Fitting a minibinder to an Acinetobacter CENP-V/GFA protein

A phenylalanine sits on a strand of the target, offering its aromatic ring to a binder helix. The target is a CENP-V/GFA domain-containing protein from Acinetobacter, possibly just one domain of it, and its partner is an 89-residue minibinder. Nothing here has been measured: the structures and the effects on binding all come from a predictive model.

Target sequence: MRANQQKIQFTGACLCGAISFQFHLTKIKMMYRCYCSLCRKQSGAASNASTFVQTESFQWQHGQSLIQTYIKDTGFNSSFCRQCGSPVPNALTINPKVMWIPLGLIQEDFSPEAELNFCVNSKASWAETHQKLSEFDELPNMIELTHYFEINQ

Starting binder: SVREELRRHIRDAKIVIDVLKEREYDQNAISMFEPILELMEEWLADPDIEDEDIELIGDVFIHFKGMLYLQLKAEGKEDIIEEIERRIQ

The predicted pose of the binder on its target:
């Protein structure tokens, strides 16, 4: 049996900072992406990128009263900050011993050991890496951006 | 033990996937459970995975199974639920 590893604190907050939370794990061992249309609409992106934690290891710090939840007829939940719109964690409806955590809100850097990719047949075609790929370390200046978006000056 | 519970969840996940494939149900549902099954098998085989993580991945499976059942009920396909539960018995 390995020696006990020390749990560390992970923290997160919504875009406006009014909702904040923490959870304690040795490390974040897995993440997932879900490419279904509901997850795309919830995130406004190609997929959500998320992890799960046990609810007992999770604590709200501030702003829990600002959480608003949309529930579809099928049971799909979308909890978000009513001030800024950021998706925020929620306990899973069927099994509330598990908290859903959107990775983009987590402050600390981490590298999961496993990645699950759900609903890959529903992946949008624009989610694939484009063959005309340009990469920038930082945001280009306005002149460079107008060139890439073909905005004439 | 949490690992014995996970072995049961693995058997149940295989049953869920088998029934969904046999009934030609939504491929998105199948593509949800297959990665979960693979991770459950991988973590169960790894003695360094802690009991808390073993319990977590099992609880994730329980959740997605429940979501599948809600979806099937909404579509009037309770016969698929009945077949899954019959085989789990």
């Amino acid at each position: 049996m390995r020696a006990n590893q020390q749990k560390i604190q992970f923290t997160g907050a919504c875009l406006c900072g009014a909702i904040s939370f923490q959870f304690h794990l040795t490390k974040i061992k897995m993440m997932y992406r879900c490419y279904c249309s509901l997850c795309r609409k919830q995130s406004g992106a190609a997929s959500n990128a998320s992890t799960f934690v046990q609810t007992e290891s999770f604590q709200w710090q501030h702003g829990q009263s600002l959480i608003q939840t949309y529930i579809k007829d099928t049971g799909f939940n979308s909890s978000f900050c009513r001030q800024c719109g950021s998706p925020v964690p929620n306990a899973l409806t069927i099994n509330p011993k598990v908290m859903w955590i959107p990775l983009g809100l987590i402050q600390e850097d981490f590298s999961p050991e496993a990645e699950l990719n759900f609903c890959v047949n529903s992946k949008a075609s624009w989610a694939e890496t484009h063959q005309k790929l340009s990469e920038f370390d930082e945001l280009p200046n306005m002149i460079e951006l107008t060139h890439y978006f073909e905005i004439n000056q | 033990s949490v690992r014995e519970e996970l072995r049961r969840h693995i058997r149940d996940a295989k049953i869920v996937i088998d029934v969904l494939k046999e009934r030609e149900y939504d491929q998105n549902a199948i593509s949800m459970f297959e990665p979960i099954l693979e991770l459950m098998e991988e973590w169960l085989a790894d003695p360094d995975i802690e009991d808390e993580d073993i319990e977590l991945i099992g609880d994730v499976f329980i959740h997605f199974k429940g979501m599948l059942y809600l979806q099937l009920k909404a579509e009037g396909k309770e016969d698929i639920i009945e077949e899954i539960e019959r085989r789990i018995q």

That phenylalanine is the target's Phe118. The binder's second helix lies across it, reaching from the target's Ser122 to its Lys29 and Met30, while the third helix covers the target's Phe52 and the loop around Ile94. Each candidate edits the running best, initially the starting binder, and is compared with it.

Q: What does Leu70→Glu do on the third helix?

A: It is predicted to impair binding. Leucine rests against the target's Ile94, whereas glutamate only grazes it, and the binder's His63 loses touch with that isoleucine too. A charged side chain is probably a poor cover for this greasy spot. Leu70 stays.

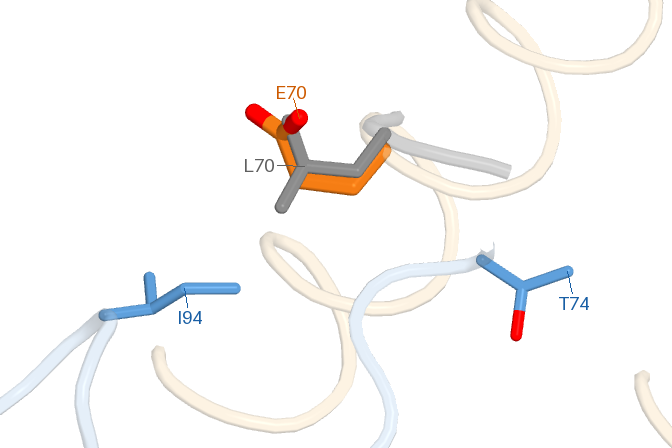
Leu70→Glu beside the target's Thr74 and Ile94, with the old side chain gray, the new one orange and target residues blue. Dashes in these pictures mark polar contacts in a single prediction; some don't hold up in repeat predictions, and the text doesn't count them.

Q: How about Leu39→Ile on the second helix, together with Leu70→Gly?

A: The calculation strongly disfavors the pair. The leucines had touched the target's Met30 and Leu116, and its Ile94, respectively, but now the model cannot place the binder reliably. Glycine removes a side chain and isoleucine branches close to the backbone; either could hurt, and both are dropped.

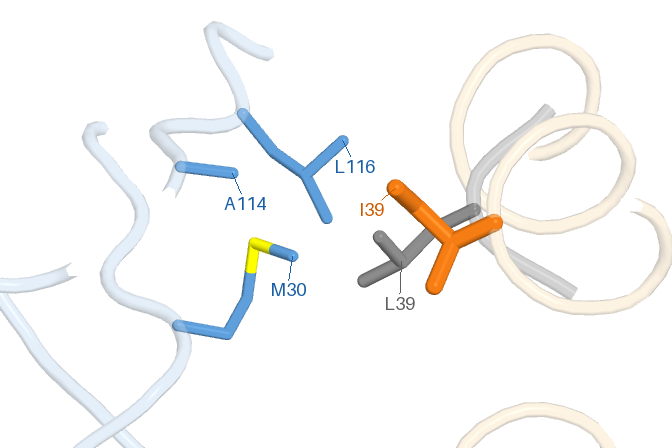
Leu39→Ile with the target's Met30, Ala114 and Leu116.

Q: What happens with Phe64→Trp on the third helix?

A: Predicted binding is about the same. The larger ring keeps the contact with the target's Phe52 and also reaches Phe118, but the binder's Ile36 loses its own contact with Phe118. The exchange may simply cancel out, and Phe64 remains.

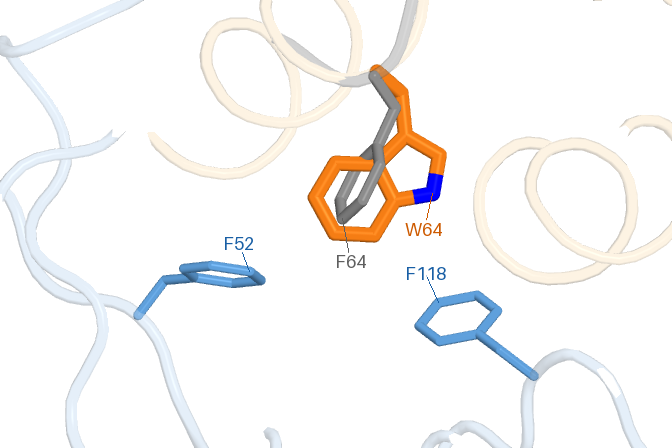
Phe64→Trp with the target's Phe52 and Phe118.

Q: And Asp53→Tyr, earlier in that helix?

A: This edit is predicted to improve binding. Aspartate formed a salt bridge with the target's Lys29. Tyrosine still lies against that lysine and hydrogen-bonds to the backbone of the target's Lys27, while the binder's Ile49 and Glu50 pick up Lys29 and Thr26, respectively. A ring along the lysine's hydrocarbon stem, anchored by a hydroxyl, may be worth more than an exposed charge pair. Tyr53 joins the running best.

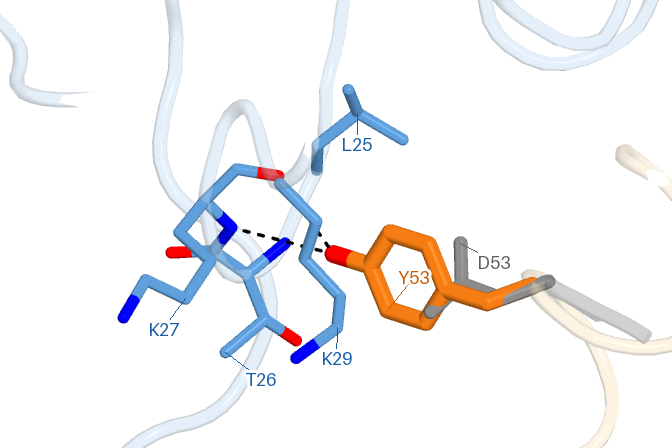
Asp53→Tyr with the target's Leu25, Thr26, Lys27 and Lys29.

Q: What comes of Trp43→Val on the second helix?

A: The calculation disfavors it. Tryptophan spans the target's Lys29 and Met30, but valine makes no lasting contact, and the binder's Leu39 and Ile49 slip off that same pair. Valine seems too short to bridge the gap, so Trp43 is kept.

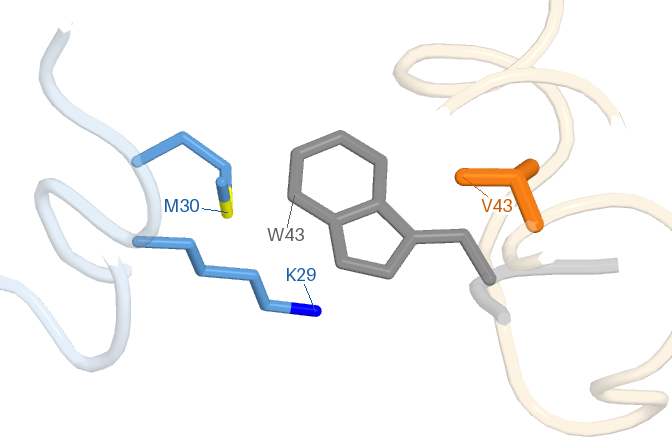
Trp43→Val with the target's Lys29 and Met30.

Q: How does Asn28→Glu on the second helix fare alongside His63→Met on the third?

A: Together they are predicted to impair binding. Glu28 preserves asparagine's contact with the target's Cys119 and its hydrogen bond to Ser122. Met63 keeps the target's Leu92 but trades Ile94 for Phe52 and Asn95, and the binder's Asp59 loses a hydrogen bond to Asn95. More changes around position 63, though that does not establish which edit is responsible. Neither is retained.

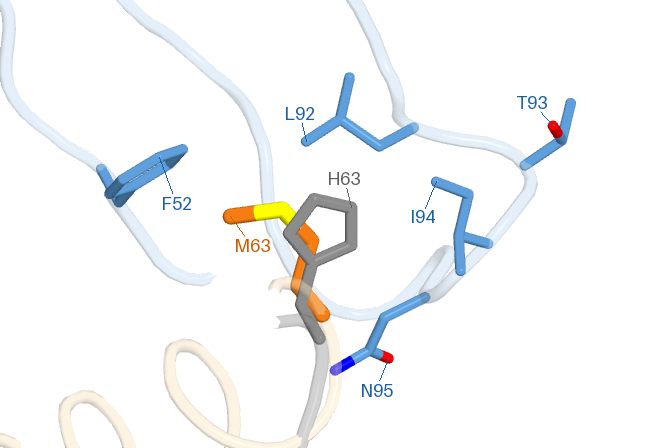
His63→Met with the target's Phe52 and the loop from Leu92 to Asn95.

Q: What about Gln27→Asn on the second helix with Gly66→Ala on the third?

A: Predicted binding is much poorer. Gln27 only brushed the target's Asn121, and the shorter asparagine finds no stable partner. Ala66 meets the target's Ile94 more fully than glycine did, yet the binder's Leu56 loses Val98 and its Asp59 loses a hydrogen bond to Asn95. The added methyl might nudge the helix, but the contacts do not readily explain so large a drop. Both edits are discarded.

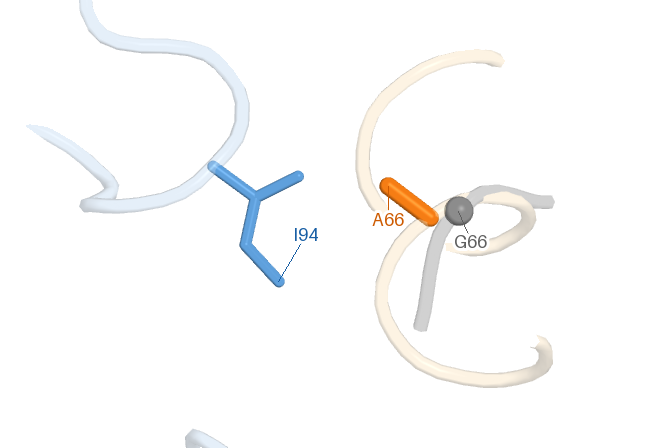
Gly66→Ala beside the target's Ile94.

Q: What is the effect of Leu39→Tyr?

A: It is disfavored by the calculation. Leucine touches the target's Met30 and Leu116. Tyrosine keeps Leu116, leaves Met30 for Ala114 and hydrogen-bonds to the backbone of the target's Glu115. Distant contacts fade, including the binder's Asn28 with Cys119, which suggests that the rigid ring disturbs how the binder sits. Leu39 stays.

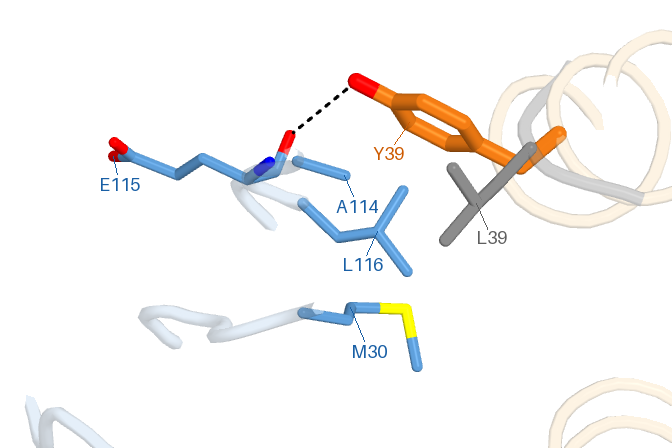
Leu39→Tyr with the target's Met30, Ala114, Glu115 and Leu116.

Q: Where does Ser31→Trp, on the second helix, lead?

A: It is predicted to impair binding severely. Serine hydrogen-bonds to the backbone of the target's Cys119. Tryptophan gives up that bond and leans on the target's Asn121, while the binder's Asn28 also comes away from Cys119. There is probably too little room for a large ring so near the target's main chain, and the serine is kept.

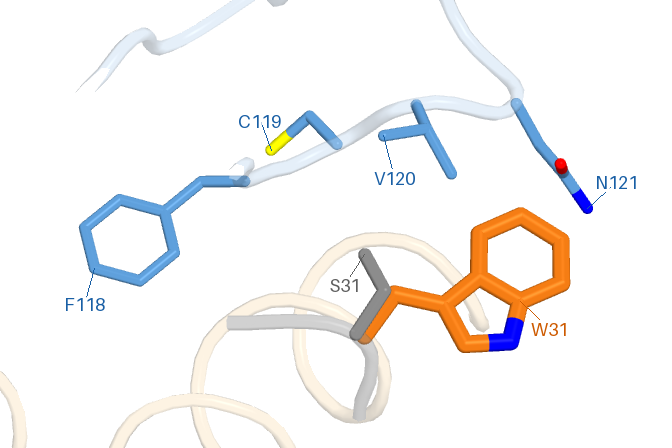
Ser31→Trp with the target's Phe118, Cys119, Val120 and Asn121.

Q: What happens when Asn28→Asp is combined with His63→Asp?

A: The calculation favors this candidate. Asp28 meets the target's Cys119 and Ser122 just as asparagine did. Asp63 keeps histidine's contacts with the target's Leu92 and Ile94 and adds hydrogen bonds to the backbone of Ile94 and Asn95. A short carboxylate is well suited to backbone amides in a loop, although this candidate alone cannot divide the credit. Both edits enter the running best.

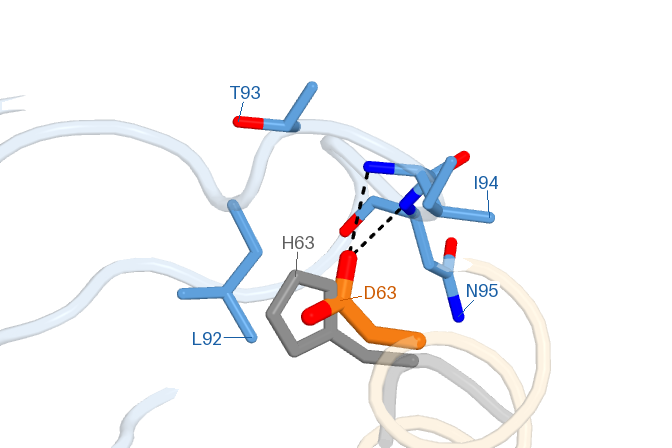
His63→Asp with the target's Leu92, Thr93, Ile94 and Asn95.

Q: What does Asp63→His do, with Asp28 left in place?

A: The reversal is predicted to impair binding. Histidine still touches the target's Leu92 and Ile94 and bonds to the Ile94 backbone, but the bond to Asn95 disappears. The binder's Val60 and Phe64 also lose the target's Val98 and Phe118, respectively. This isolates a contribution from Asp63, plausibly through a better grip on the loop, and it stays.

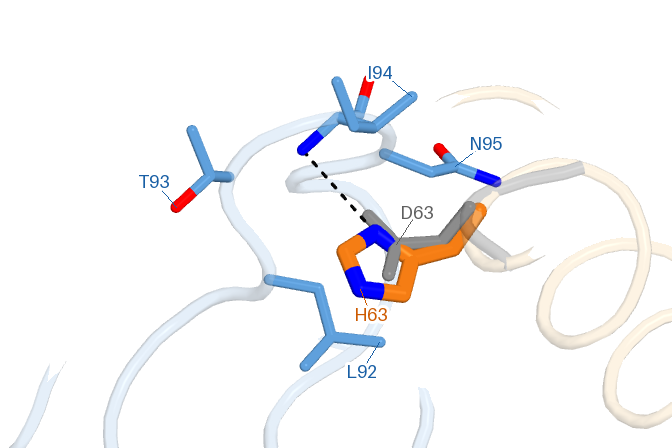
Asp63→His with the target's Leu92, Thr93, Ile94 and Asn95.

Q: How does Gln27→Thr compare?

A: The calculation sees little difference. Glutamine lies against the target's Asn121 in the running best, and threonine merely skims it, with no other contacts changing. This peripheral contact appears to matter little. Gln27 is left as it is.

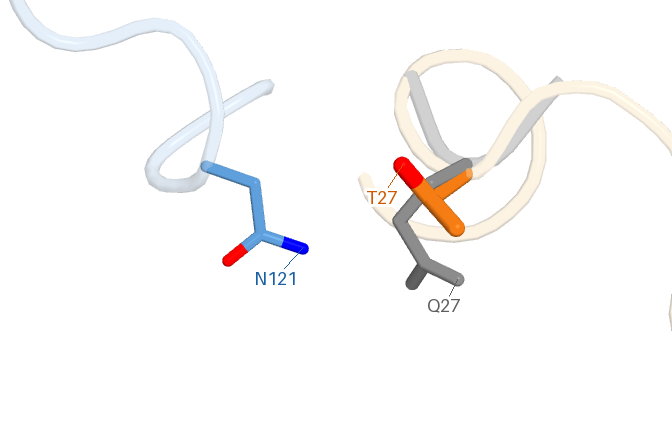
Gln27→Thr beside the target's Asn121.

Q: And Met32→Val, on the second helix?

A: Predicted binding is essentially unchanged. Methionine touches the target's Phe118 and Cys119, while valine keeps only Phe118. A smaller hydrophobic group seems sufficient against the ring, but with no advantage to the edit, Met32 remains.

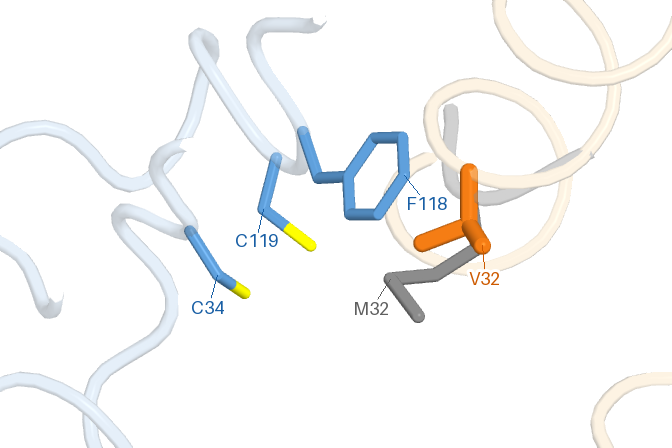
Met32→Val with the target's Cys34, Phe118 and Cys119.

Q: What follows from Ser31→Val?

A: The calculation disfavors it heavily. In the running best, Ser31 hydrogen-bonds to the backbone of the target's Cys119 through both its hydroxyl and its own backbone. Valine loses that bonding and only grazes the stretch from Phe118 to Asn121, while the binder's Asp28 and Met32 leave Cys119. As with tryptophan, extra bulk without a hydroxyl seems to prevent a close approach. Ser31 stays.

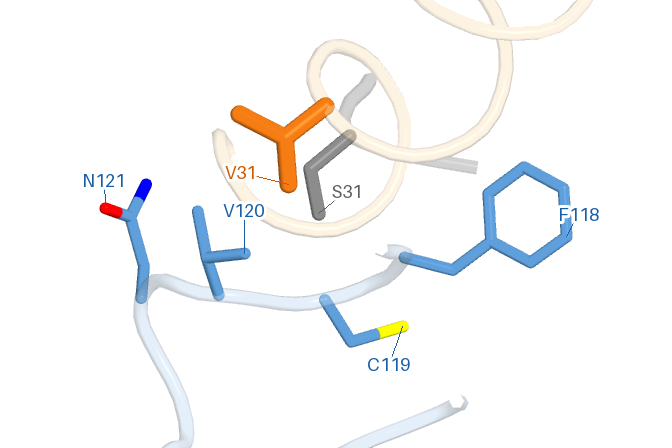
Ser31→Val with the target's Phe118, Cys119, Val120 and Asn121.

Q: How do Leu39→Glu and, on the third helix, Gln71→His work out?

A: The combination is predicted to impair binding. Glu39 keeps the target's Leu116 but loses Met30. Gln71 had no persistent partner, and histidine makes only a glancing contact with the target's Thr74. Putting a charge beside hydrophobic residues is a plausible cost, though the edits are not separated. Neither is carried forward.

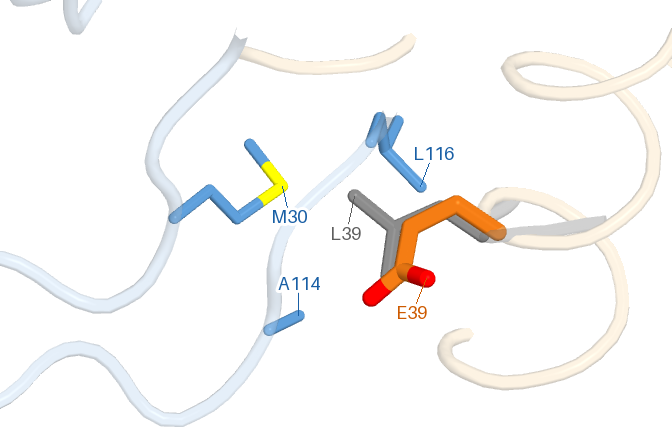
Leu39→Glu with the target's Met30, Ala114 and Leu116.

Q: What about Trp43→Met paired with Tyr53→Asp?

A: This pair is disfavored by the calculation. Met43 fails to hold tryptophan's contacts with the target's Lys29 and Met30. Asp53 restores the salt bridge to Lys29 but gives up tyrosine's backbone bond to Lys27. The result agrees with the earlier single edits at these positions, without showing how much each costs here. Both aromatic residues remain.

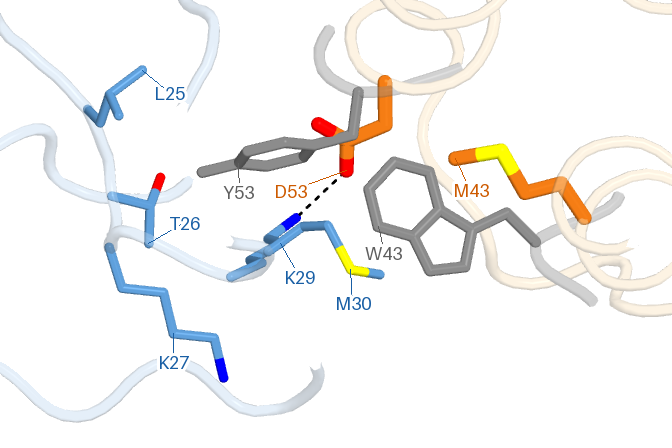
Tyr53→Asp and Trp43→Met with the target's Leu25, Thr26, Lys27, Lys29 and Met30.

Q: What does Leu39→Met do?

A: It leaves predicted binding about level. Methionine keeps the target's Leu116 and swaps Met30 for Ala114, while the binder's Ile57 takes up contact with Met30. Tyrosine also left Met30, so that departure alone is unlikely to explain its result; a flexible, nonpolar chain may just fit more easily. The running best keeps leucine.

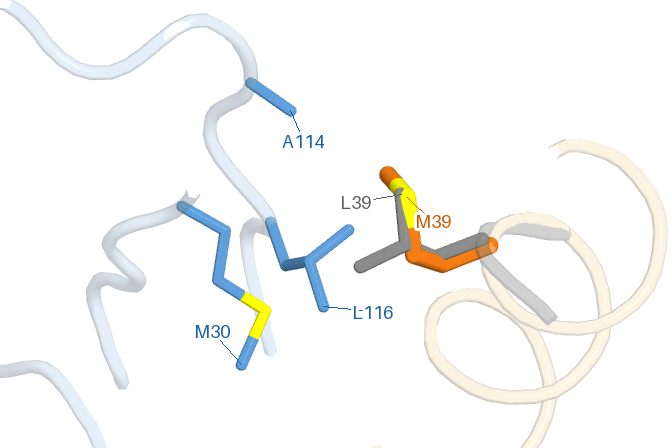
Leu39→Met with the target's Met30, Ala114 and Leu116.

Q: What comes of Pro35→Gln, within the second helix?

A: Binding is predicted to improve. Proline touches the target's Leu116 and Phe118. Glutamine keeps Phe118 and hydrogen-bonds to the backbone of the target's Asn117, and the binder's Asp28 gains a bond to Asn121. In exchange, the binder's Ser31 loses its side-chain bond to Cys119, and its Leu39 leaves Leu116. The new backbone bond may explain the gain, as may relieving the helix of a proline. Gln35 is carried forward.

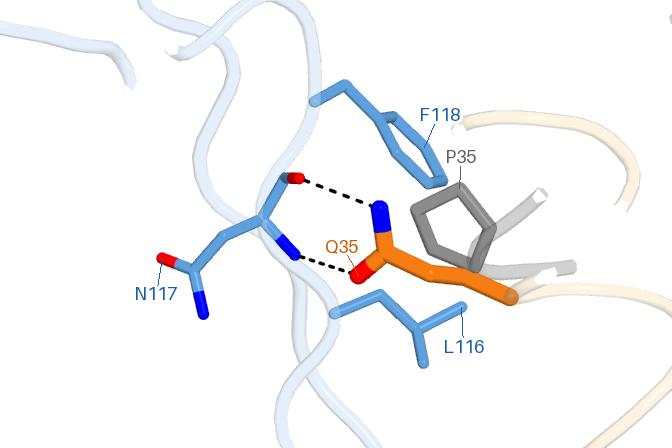
Pro35→Gln with the target's Leu116, Asn117 and Phe118.

That candidate is the best overall. It carries Asn28→Asp, Pro35→Gln, Asp53→Tyr and His63→Asp, has a confidently modelled interface, and is strongly favored over the starting binder by the calculation.

Final binder: SVREELRRHIRDAKIVIDVLKEREYDQDAISMFEQILELMEEWLADPDIEDEYIELIGDVFIDFKGMLYLQLKAEGKEDIIEEIERRIQ

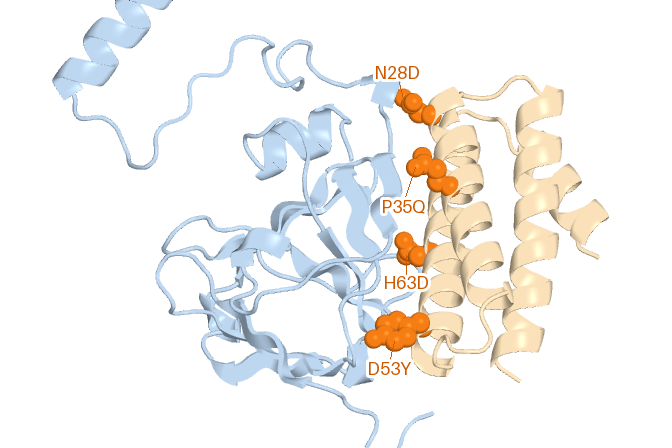
The whole final complex, with the target pale blue, the binder pale orange and side chains that differ from the start as orange spheres.

So what does this target want? The predictions favor a hydrophobic middle surrounded by hydrogen bonds to the target's backbone. The binder's Met32, Leu56, Val60 and Phe64 cover the target's Phe52, Val98 and Phe118, while Met67 and Leu70 cover its Ile94. Around them, the model prefers glutamine at binder position 35 for the Asn117 backbone, tyrosine at 53 for the Lys27 backbone and the Lys29 side chain, and aspartate at 63 for the Ile94–Asn95 loop. Asp28 accompanies these, with no benefit of its own established.

The predictions also favor a large aromatic at binder position 43, leucine or methionine at 39, and a small serine at 31, even though that serine's side-chain bond is absent from the final model. Threonine at 27, valine at 32 and tryptophan at 64 are each tolerated. The changes they argue against are bulk at 31, tyrosine at 39, a short side chain at 43, glutamate at 70 and, less certainly because it comes with a second edit, a charge at 39.